# Notebook: a designed binder for CheD from Pseudomonas

The target is the chemotaxis protein CheD from Pseudomonas, possibly one domain of it: MRLHTLLGSCVALVFWDPKRLLGGMCHFMLPQRRRRPGAVLDGRYAVEALELMFADMYRAGVSPEQFRVGMFGGGHMFPEAQSGHQAHVGLQNLSAAQRLIQLNGLRCDVRHVGGWGYRNLVFEVGSGRLQLDHMDSLQSPGQ

The starting binder: DLLALVRKIEERLGEPFSGISVESEDPNSHPYNGALGLLRFAEEKGKKASEITPEDLDEYIELYRKNPINVVLLRYPQ

Predicted complex (target, then binder):
């Protein structure tokens, strides 16, 4: 069983507990939003994605600090569209992810983040194996 | 190319492209979710990314919105 995602400015957090044979992924696009009371959680936002993930971990009888964590993405995909706001989304997502890791006492042992281009990420839940392709074709000056 | 297709999809969504594809034997798993969904969508149309029309994008976005997966936790048997 494999979890597959494509990452530009978005960030994925990968979670693996080999003792309990649990594996998961969050894929979020934005750090957070202003929420009205009673709003349904939306995993597109980093804060809410972790709330949803932690709720699922609790239902499985496992605390979040028992997982091994990997962090991927947060790249810069669109050089031509360097408006100030869009140019920072990848960094904003990485900043949010790093803060959430620290606040929740998570151990993030694997990172492949930032830079240019996009990433193709595959996580094999049973083995914990990660396959990552990083397409950053904009860096070759002679081409 | 794929970057151009992702940009076009994000423009029509009004938000960054997202989603997790679950590769499983479940016959109800929607093939157009996440990175696999994008690749399968183009392949089933018999098109390169540069050949995808606005009508094709609307179709993909509808499939994507019916099956958004941003958070997944799975228990794997030994």
């Amino acid at each position: 069983m494999r979890l597959h995602t494509l990452l530009g400015s978005c960030v994925a957090l990968v979670f693996w507990d080999p003792k309990r044979l649990l594996g998961g992924m969050c894929h979020f696009m934005l750090p957070q939003r202003r929420r009205r009371p009673g709003a349904v959680l939306d995993g597109r936002y980093a804060v809410e994605a972790l709330e949803l993930m932690f709720a699922d971990m609790y239902r499985a009888g496992v605390s979040p600090e028992q997982f091994r964590v990997g962090m991927f993405g947060g790249g810069h995909m669109f050089p031509e569209a360097q408006s100030g706001h869009q140019a920072h989304v990848g960094l904003q997502n990485l900043s949010a992810a790093q803060r959430l890791i620290q606040l929740n006492g998570l151990r993030c042992d694997v990172r492949h983040v930032g830079g240019w281009g996009y990433r193709n990420l595959v996580f094999e839940v049973g083995s914990g194996r990660l396959q990552l392709d990083h397409m950053d074709s904009l860096q070759s000056p002679g081409q | 190319d794929l970057l151009a297709l992702v940009r076009k999809i994000e423009e029509r969504l009004g938000e960054p492209f997202s989603g997790i594809s679950v590769e499983s034997e479940d016959p109800n798993s929607h093939p157009y979710n996440g990175a696999l969904g994008l690749l399968r969508f183009a392949e089933e149309k018999g098109k390169k990314a540069s050949e995808i029309t606005p009508e094709d994008l609307d179709e993909y976005i509808e499939l994507y919105r019916k099956n958004p997966i941003n958070v997944v936790l799975l228990r794997y048997p030994q």

All structures and all binding outcomes in this document are computational predictions, not measurements.

## The binder's first long loop and helix 2

Step 1 makes the change F17L. F17 sits in the loop after helix 1, where it only grazes the target's C10 and H27. The calculation favors the change, and L17 joins the baseline. The new side chain makes equally light contact with C10, H27 and the target's L6, while the binder's Y76 loses its contact with M1. These contacts do not explain the gain.

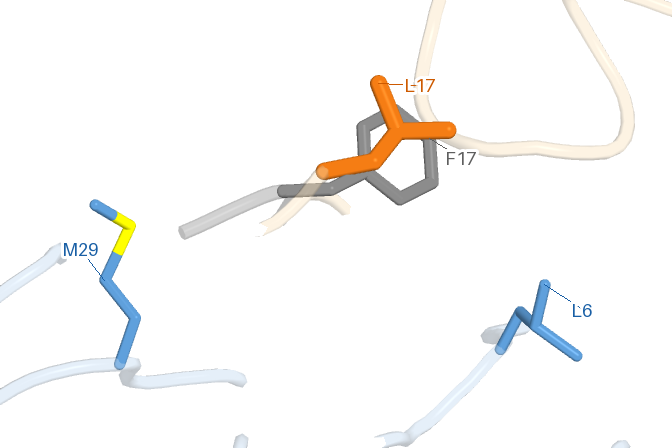
Close-up of F17L, with the old side chain in gray, the new one in orange and the target's L6 and M29 in blue. The close-ups each come from a single predicted structure, whose polar contacts are dashed; the text counts only contacts that most of the models share.

Step 2 makes the change A35P in helix 2. A35 rests against the target's L6. Predicted affinity increases strongly, and P35 is carried forward. Proline touches H4 and T5 as well as L6, though the binder's Q78 lets go of L21. The likely reason is that this larger nonpolar side chain covers more of the target's strand than alanine's single methyl group.

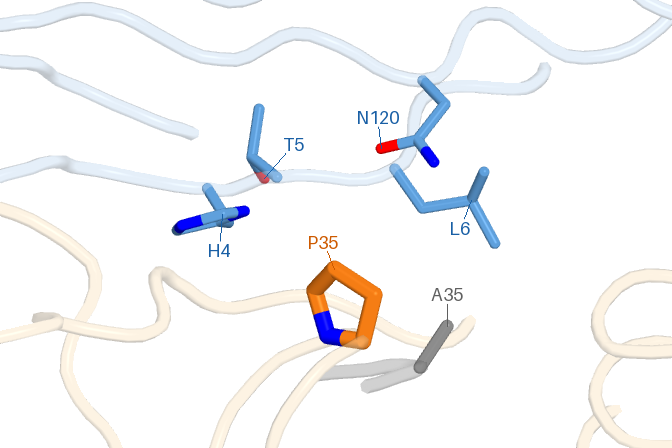
Close-up of A35P, with the target's H4, T5, L6 and N120 drawn.

## Helix 1 and helix 2 against L6 and Y118

Step 3 makes the change V6Y in helix 1. V6 nestles against two target residues, L6 and Y118. The change is predicted to be badly damaging, so the baseline keeps V6. Y6 still meets L6 but loses Y118, and a regained contact between Q78 and L21 does not make up for it. Tyrosine is probably too bulky for a place that suits a compact side chain.

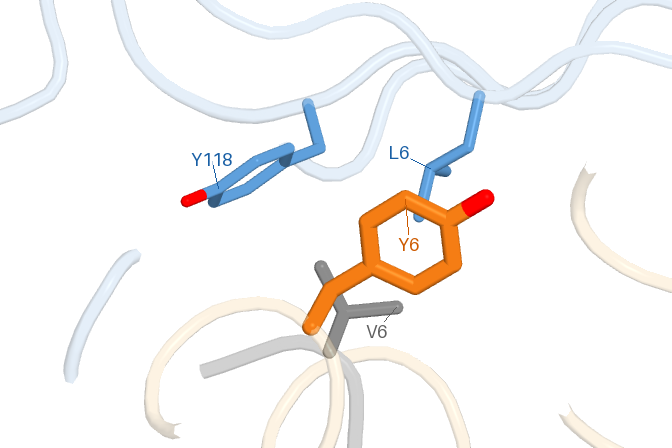
Close-up of V6Y, with the target's L6 and Y118 drawn.

Step 4 returns to helix 2 with P35V. P35 touches the target's H4, T5 and L6. Predicted affinity falls steeply, and P35 stays. V35 reaches L6 alone, and the binder's G19 loses a backbone hydrogen bond to H27. Valine is nonpolar too, so the difference seems to lie in how much of the strand is covered.

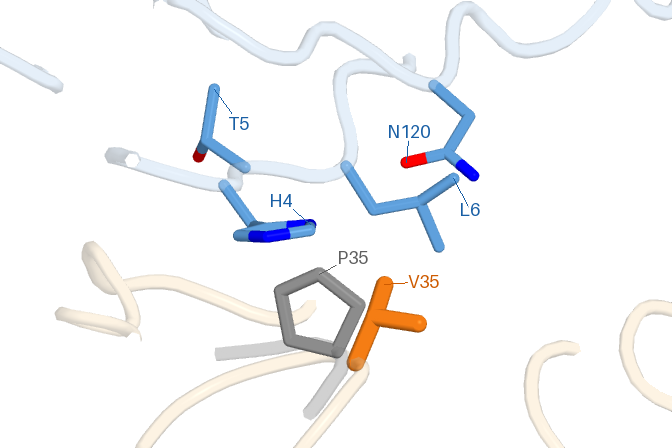
Close-up of P35V, with the target's H4, T5, L6 and N120 drawn.

Step 5 makes two changes in helix 1, L2V and E10R. L2 brushes the target's N120, while E10 hydrogen-bonds to Y118 and lies against it. The pair is strongly disfavored by the calculation, and the baseline is unchanged. V2 now meets L6, but R10 abandons Y118 for a glancing touch on M77. Elsewhere, Y76 gains a hydrogen bond to the backbone of G126 and P16 loses C10. Losing the E10 hydrogen bond is a plausible cause, though the two changes were not tried apart.

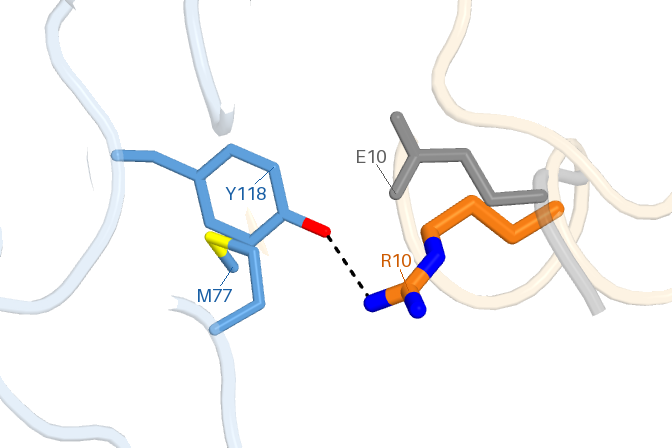
Close-up of E10R, with the target's M77 and Y118 drawn.

Step 6 combines V6P in helix 1 with L36M in helix 2. V6 touches the target's L6 and Y118, and L36 touches H4. Together the changes are predicted to be very damaging, and neither is kept. Yet P6 and M36 hold the same contacts as the residues they replace, so the interface does not account for the drop. Proline within a helix cannot make the usual backbone hydrogen bond, which may strain helix 1; the share owed to L36M is unknown.

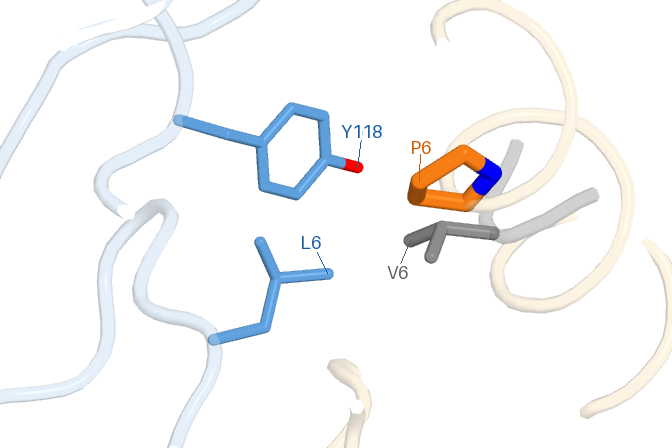
Close-up of V6P, with the target's L6 and Y118 drawn.

## The loops and the strand's edge

Step 7 makes the change I20L. I20, in the first long loop, sits among the target's L3, M25, C26 and H27. The calculation disfavors the change by a wide margin, and I20 stays. L20 keeps M25 alone, while P16 loses C10 and V72 loses L3. Leucine and isoleucine are equally large and nonpolar, so side-chain shape is probably what matters here.

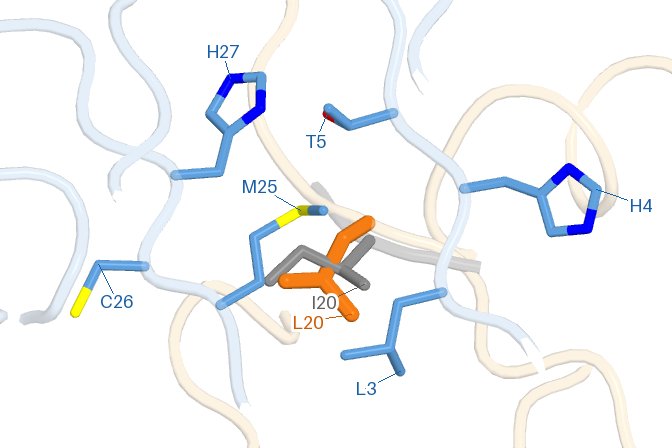
Close-up of I20L, with the target's L3, H4, T5, M25, C26 and H27 drawn.

Step 8 pairs L17F with L57I. L17 lightly touches the target's L6, C10 and H27; L57, in helix 3, has no lasting contact with the target. Predicted affinity rises, and both changes enter the baseline, which puts the starting phenylalanine back at position 17. F17 makes the same light contacts as L17, and I57 still makes none. The contacts give no reason for the gain, and it cannot be assigned to either change.

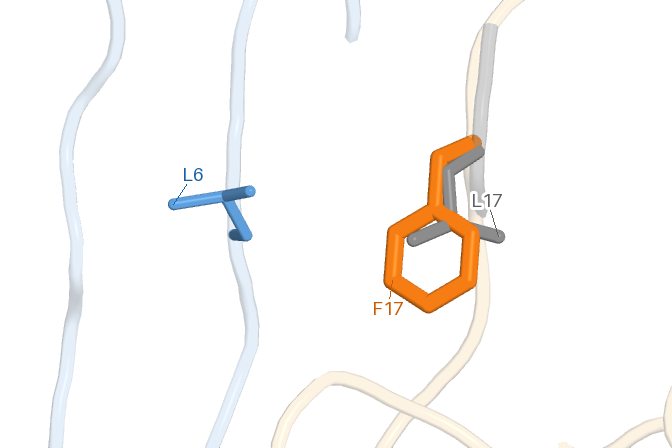
Close-up of L17F, with the target's L6 drawn.

Step 9 makes the change N28S, in a loop where N28 has no stable contact with the target. The change is predicted to be tolerated, with affinity about level, and the baseline keeps N28. S28 makes no stable contact either, which fits the flat result.

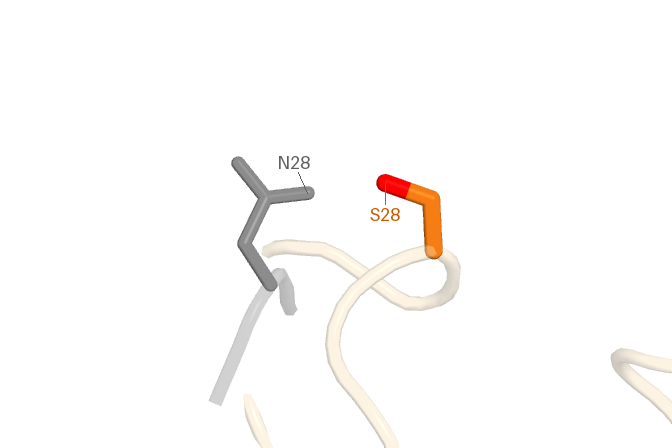
Close-up of N28S, with the old binder laid onto the new pose and no target residue near enough to draw.

Step 10 makes three changes: E15T, L36S and R75Q. E15 lies against the target's M29 and forms a salt bridge with R44. L36 covers H4. R75, in the binder's strand, hydrogen-bonds to the backbone of R20 and A60 and rests on L22. Predicted affinity decreases, and the baseline stands. T15 keeps M29 without the salt bridge, S36 trades its packing for a hydrogen bond to H4, and Q75 keeps R20 and L22 but loses A60. The missing negative charge opposite R44 may contribute, but the three effects are not separated.

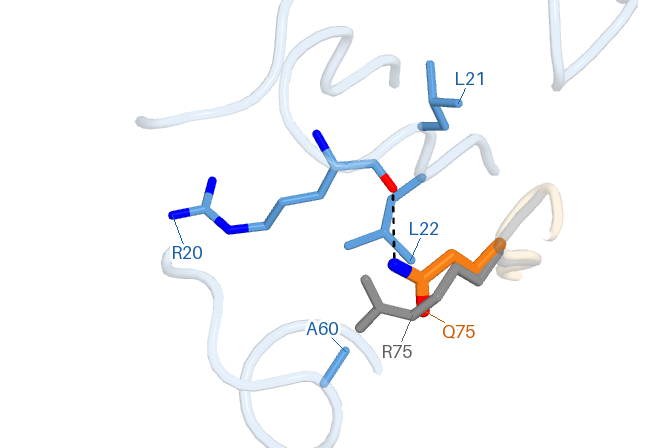
Close-up of R75Q, with the target's R20, L21, L22 and A60 drawn.

Step 11 makes the change I20T. I20 still contacts the target's L3, M25, C26 and H27. The change is predicted to be severely damaging, and I20 remains. T20 holds L3 and M25 but gives up C26 and H27. Threonine is branched like isoleucine but smaller and more polar, which probably suits these surroundings less well.

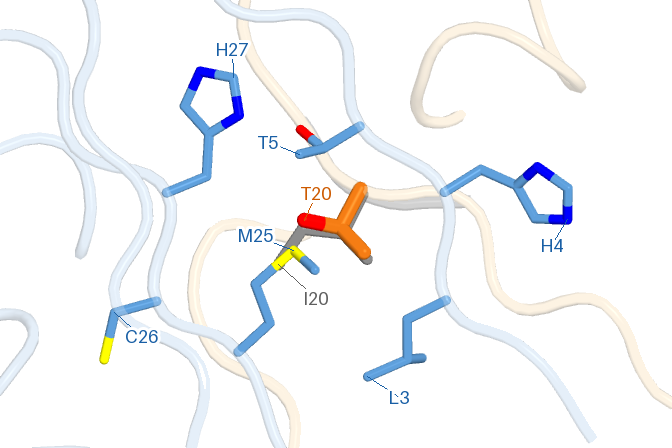
Close-up of I20T, with the target's L3, H4, T5, M25, C26 and H27 drawn.

Step 12 brings together N28S, A42V and Y76S. Neither N28 nor A42, the latter in helix 2, has a lasting contact with the target. Y76, just past the strand, pairs backbone to backbone with L21 and also touches L21 and G126. The set is predicted to be advantageous, and all three changes are carried forward. S76 keeps the backbone pairing and now meets V125. R7 gains Y118 and F17 gains L6, while L73 loses L22, L74 loses V125 and R75 loses its hydrogen bond to the backbone of A60. With contacts both won and lost, the cause is unclear, and no one change can take the credit.

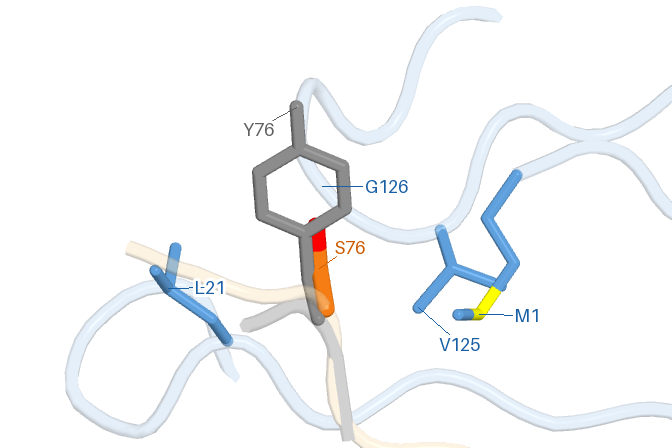
Close-up of Y76S, with the target's M1, L21, V125 and G126 drawn.

Step 13 makes the change E15L. E15 touches the target's M29 and forms the salt bridge with R44. Predicted affinity falls, and E15 stays. L15 still covers M29 but cannot pair with R44; a new contact between L74 and V125 does not offset this. The likely reason is the lost negative charge beside a positively charged arginine.

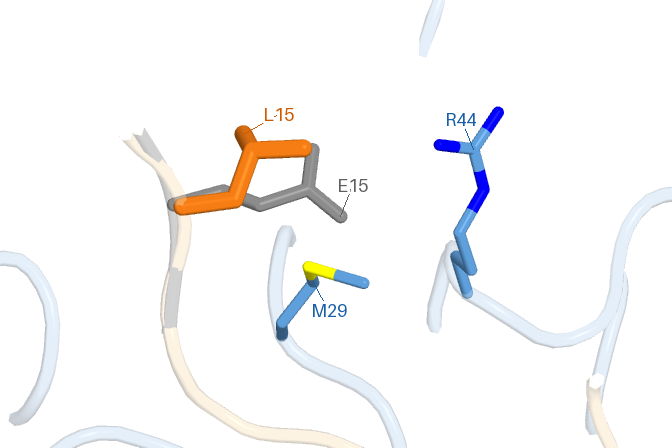
Close-up of E15L, with the target's M29 and R44 drawn.

## The loop and strand that pair with the target

Step 14 makes three changes: E23D, F41L and N70S. E23 pairs with the target's R2 through backbone and salt bridge, and hydrogen-bonds to H4. F41, in helix 2, has no stable target contact. N70 pairs with H27 along the backbone, adds a side-chain hydrogen bond to the backbone of H27, and touches G43 and R44. The combination is strongly disfavored by the calculation, and the baseline holds. D23 keeps every contact of E23. S70 keeps the backbone pairing and G43 but loses its side-chain hydrogen bond and R44; L3 also loses L6, while L74 gains V125. Serine's shorter side chain may be the weak point, though F41L is not ruled out.

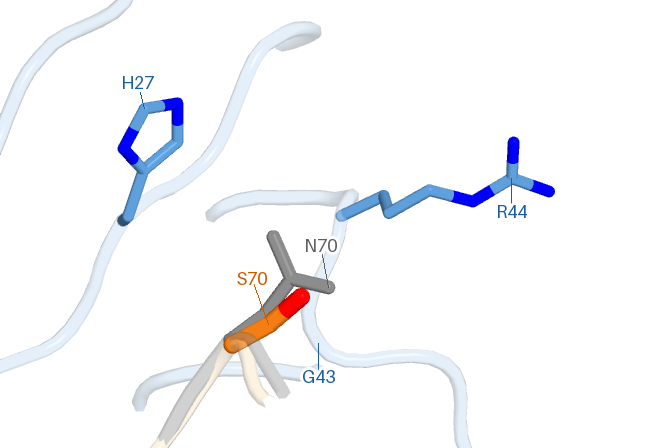
Close-up of N70S, with the target's H27, G43 and R44 drawn.

Step 15 makes the changes E23D, V72N and L73V. E23 has the contacts just described. V72 touches the target's L3 and pairs with the backbone of M25, while L73 fills a space lined by G23, M53, D56, M57 and F67. Predicted affinity drops sharply, and none of the changes is kept. D23 again matches E23, but V73 takes over V72's contacts with L3 and M25, and N72 only skims M25, C26, A49, L52 and M53. V71 now pairs with H27 in place of N70, V22 gains M1, E15 loses R44 and I20 loses L3. The strand appears to have slipped by one residue, perhaps because polar asparagine and smaller valine hold it less firmly.

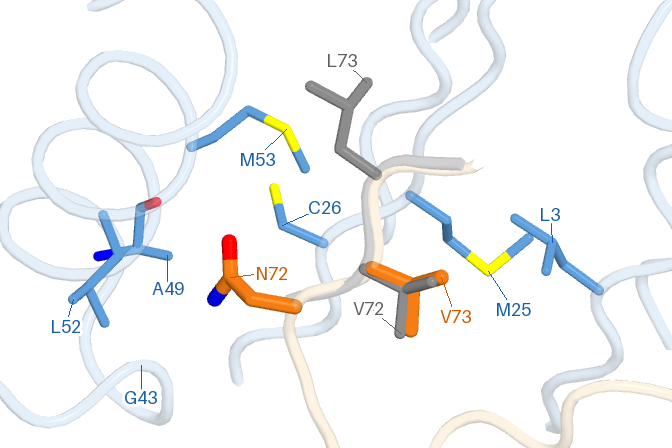
Close-up of L73V and V72N, with the target's L3, M25, C26, G43, A49, L52 and M53 drawn.

Step 16 joins L36N in helix 2 to L74V in the strand. L36 covers the target's H4; L74 touches M1 and pairs with the backbone of G23. The pair is predicted to be highly damaging, and the baseline remains. N36 replaces packing with a hydrogen bond to H4, and V74 keeps both contacts of L74. I20 loses L3 and E23 loses its hydrogen bond to H4. Putting a polar side chain at 36 may be part of the cause, but L74V cannot be excluded.

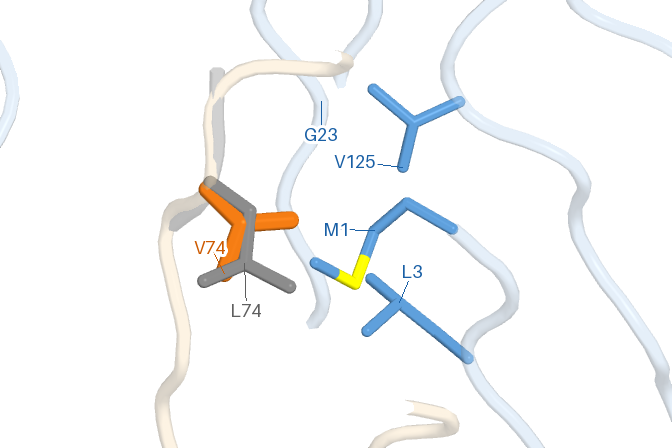
Close-up of L74V, with the target's M1, L3, G23 and V125 drawn.

## The resulting interface

The best design is the baseline set at step 12, with predicted affinity far above the start. It differs from the starting binder by N28S, A35P, A42V, L57I and Y76S: DLLALVRKIEERLGEPFSGISVESEDPSSHPYNGPLGLLRFVEEKGKKASEITPEDIDEYIELYRKNPINVVLLRSPQ

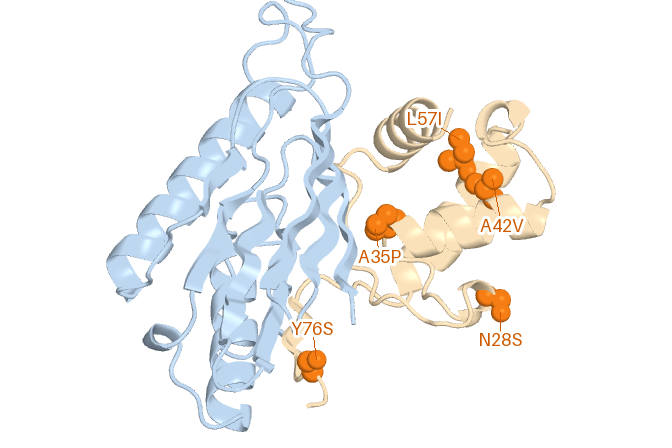
The whole final complex, with the target in pale blue, the binder in pale orange and the side chains that differ from the start as orange spheres.

## What this target wants from a binder

The predictions favor a binder strand that pairs with the target's strand from L21 to H27. V71, V72 and L73 supply nonpolar side chains, with V71 and L73 reaching the surface around A49, L52, M53 and M57. Changing V72 and L73 together is predicted to shift the strand, so polar or undersized replacements there look risky. N70 appears worth keeping for its side-chain hydrogen bond to the backbone of H27, though it was changed only in company.

At position 20 the calculations favor isoleucine: both leucine, with a different shape, and threonine, more polar, lose heavily. At 35 they favor proline over alanine and valine, in line with its wider contact across H4 and T5. At 6 they favor compact valine over tyrosine, and proline also fares badly there in a paired change.

Charge matters at the edges. A negative residue at 15 suits the target's R44, and losing it alone is predicted to cost affinity. E10 hydrogen-bonds to Y118 and E23 forms a salt bridge with R2, but the worth of each was never isolated. L36 is best left nonpolar on present evidence, which again comes only from combined changes.

Positions 28, 42 and 57 lie away from the target. Serine at 28 is predicted to be neutral alone, and the gains that came with the changes at 42, 57 and 76 remain shared. Position 17 accepts leucine or phenylalanine, with no clear preference.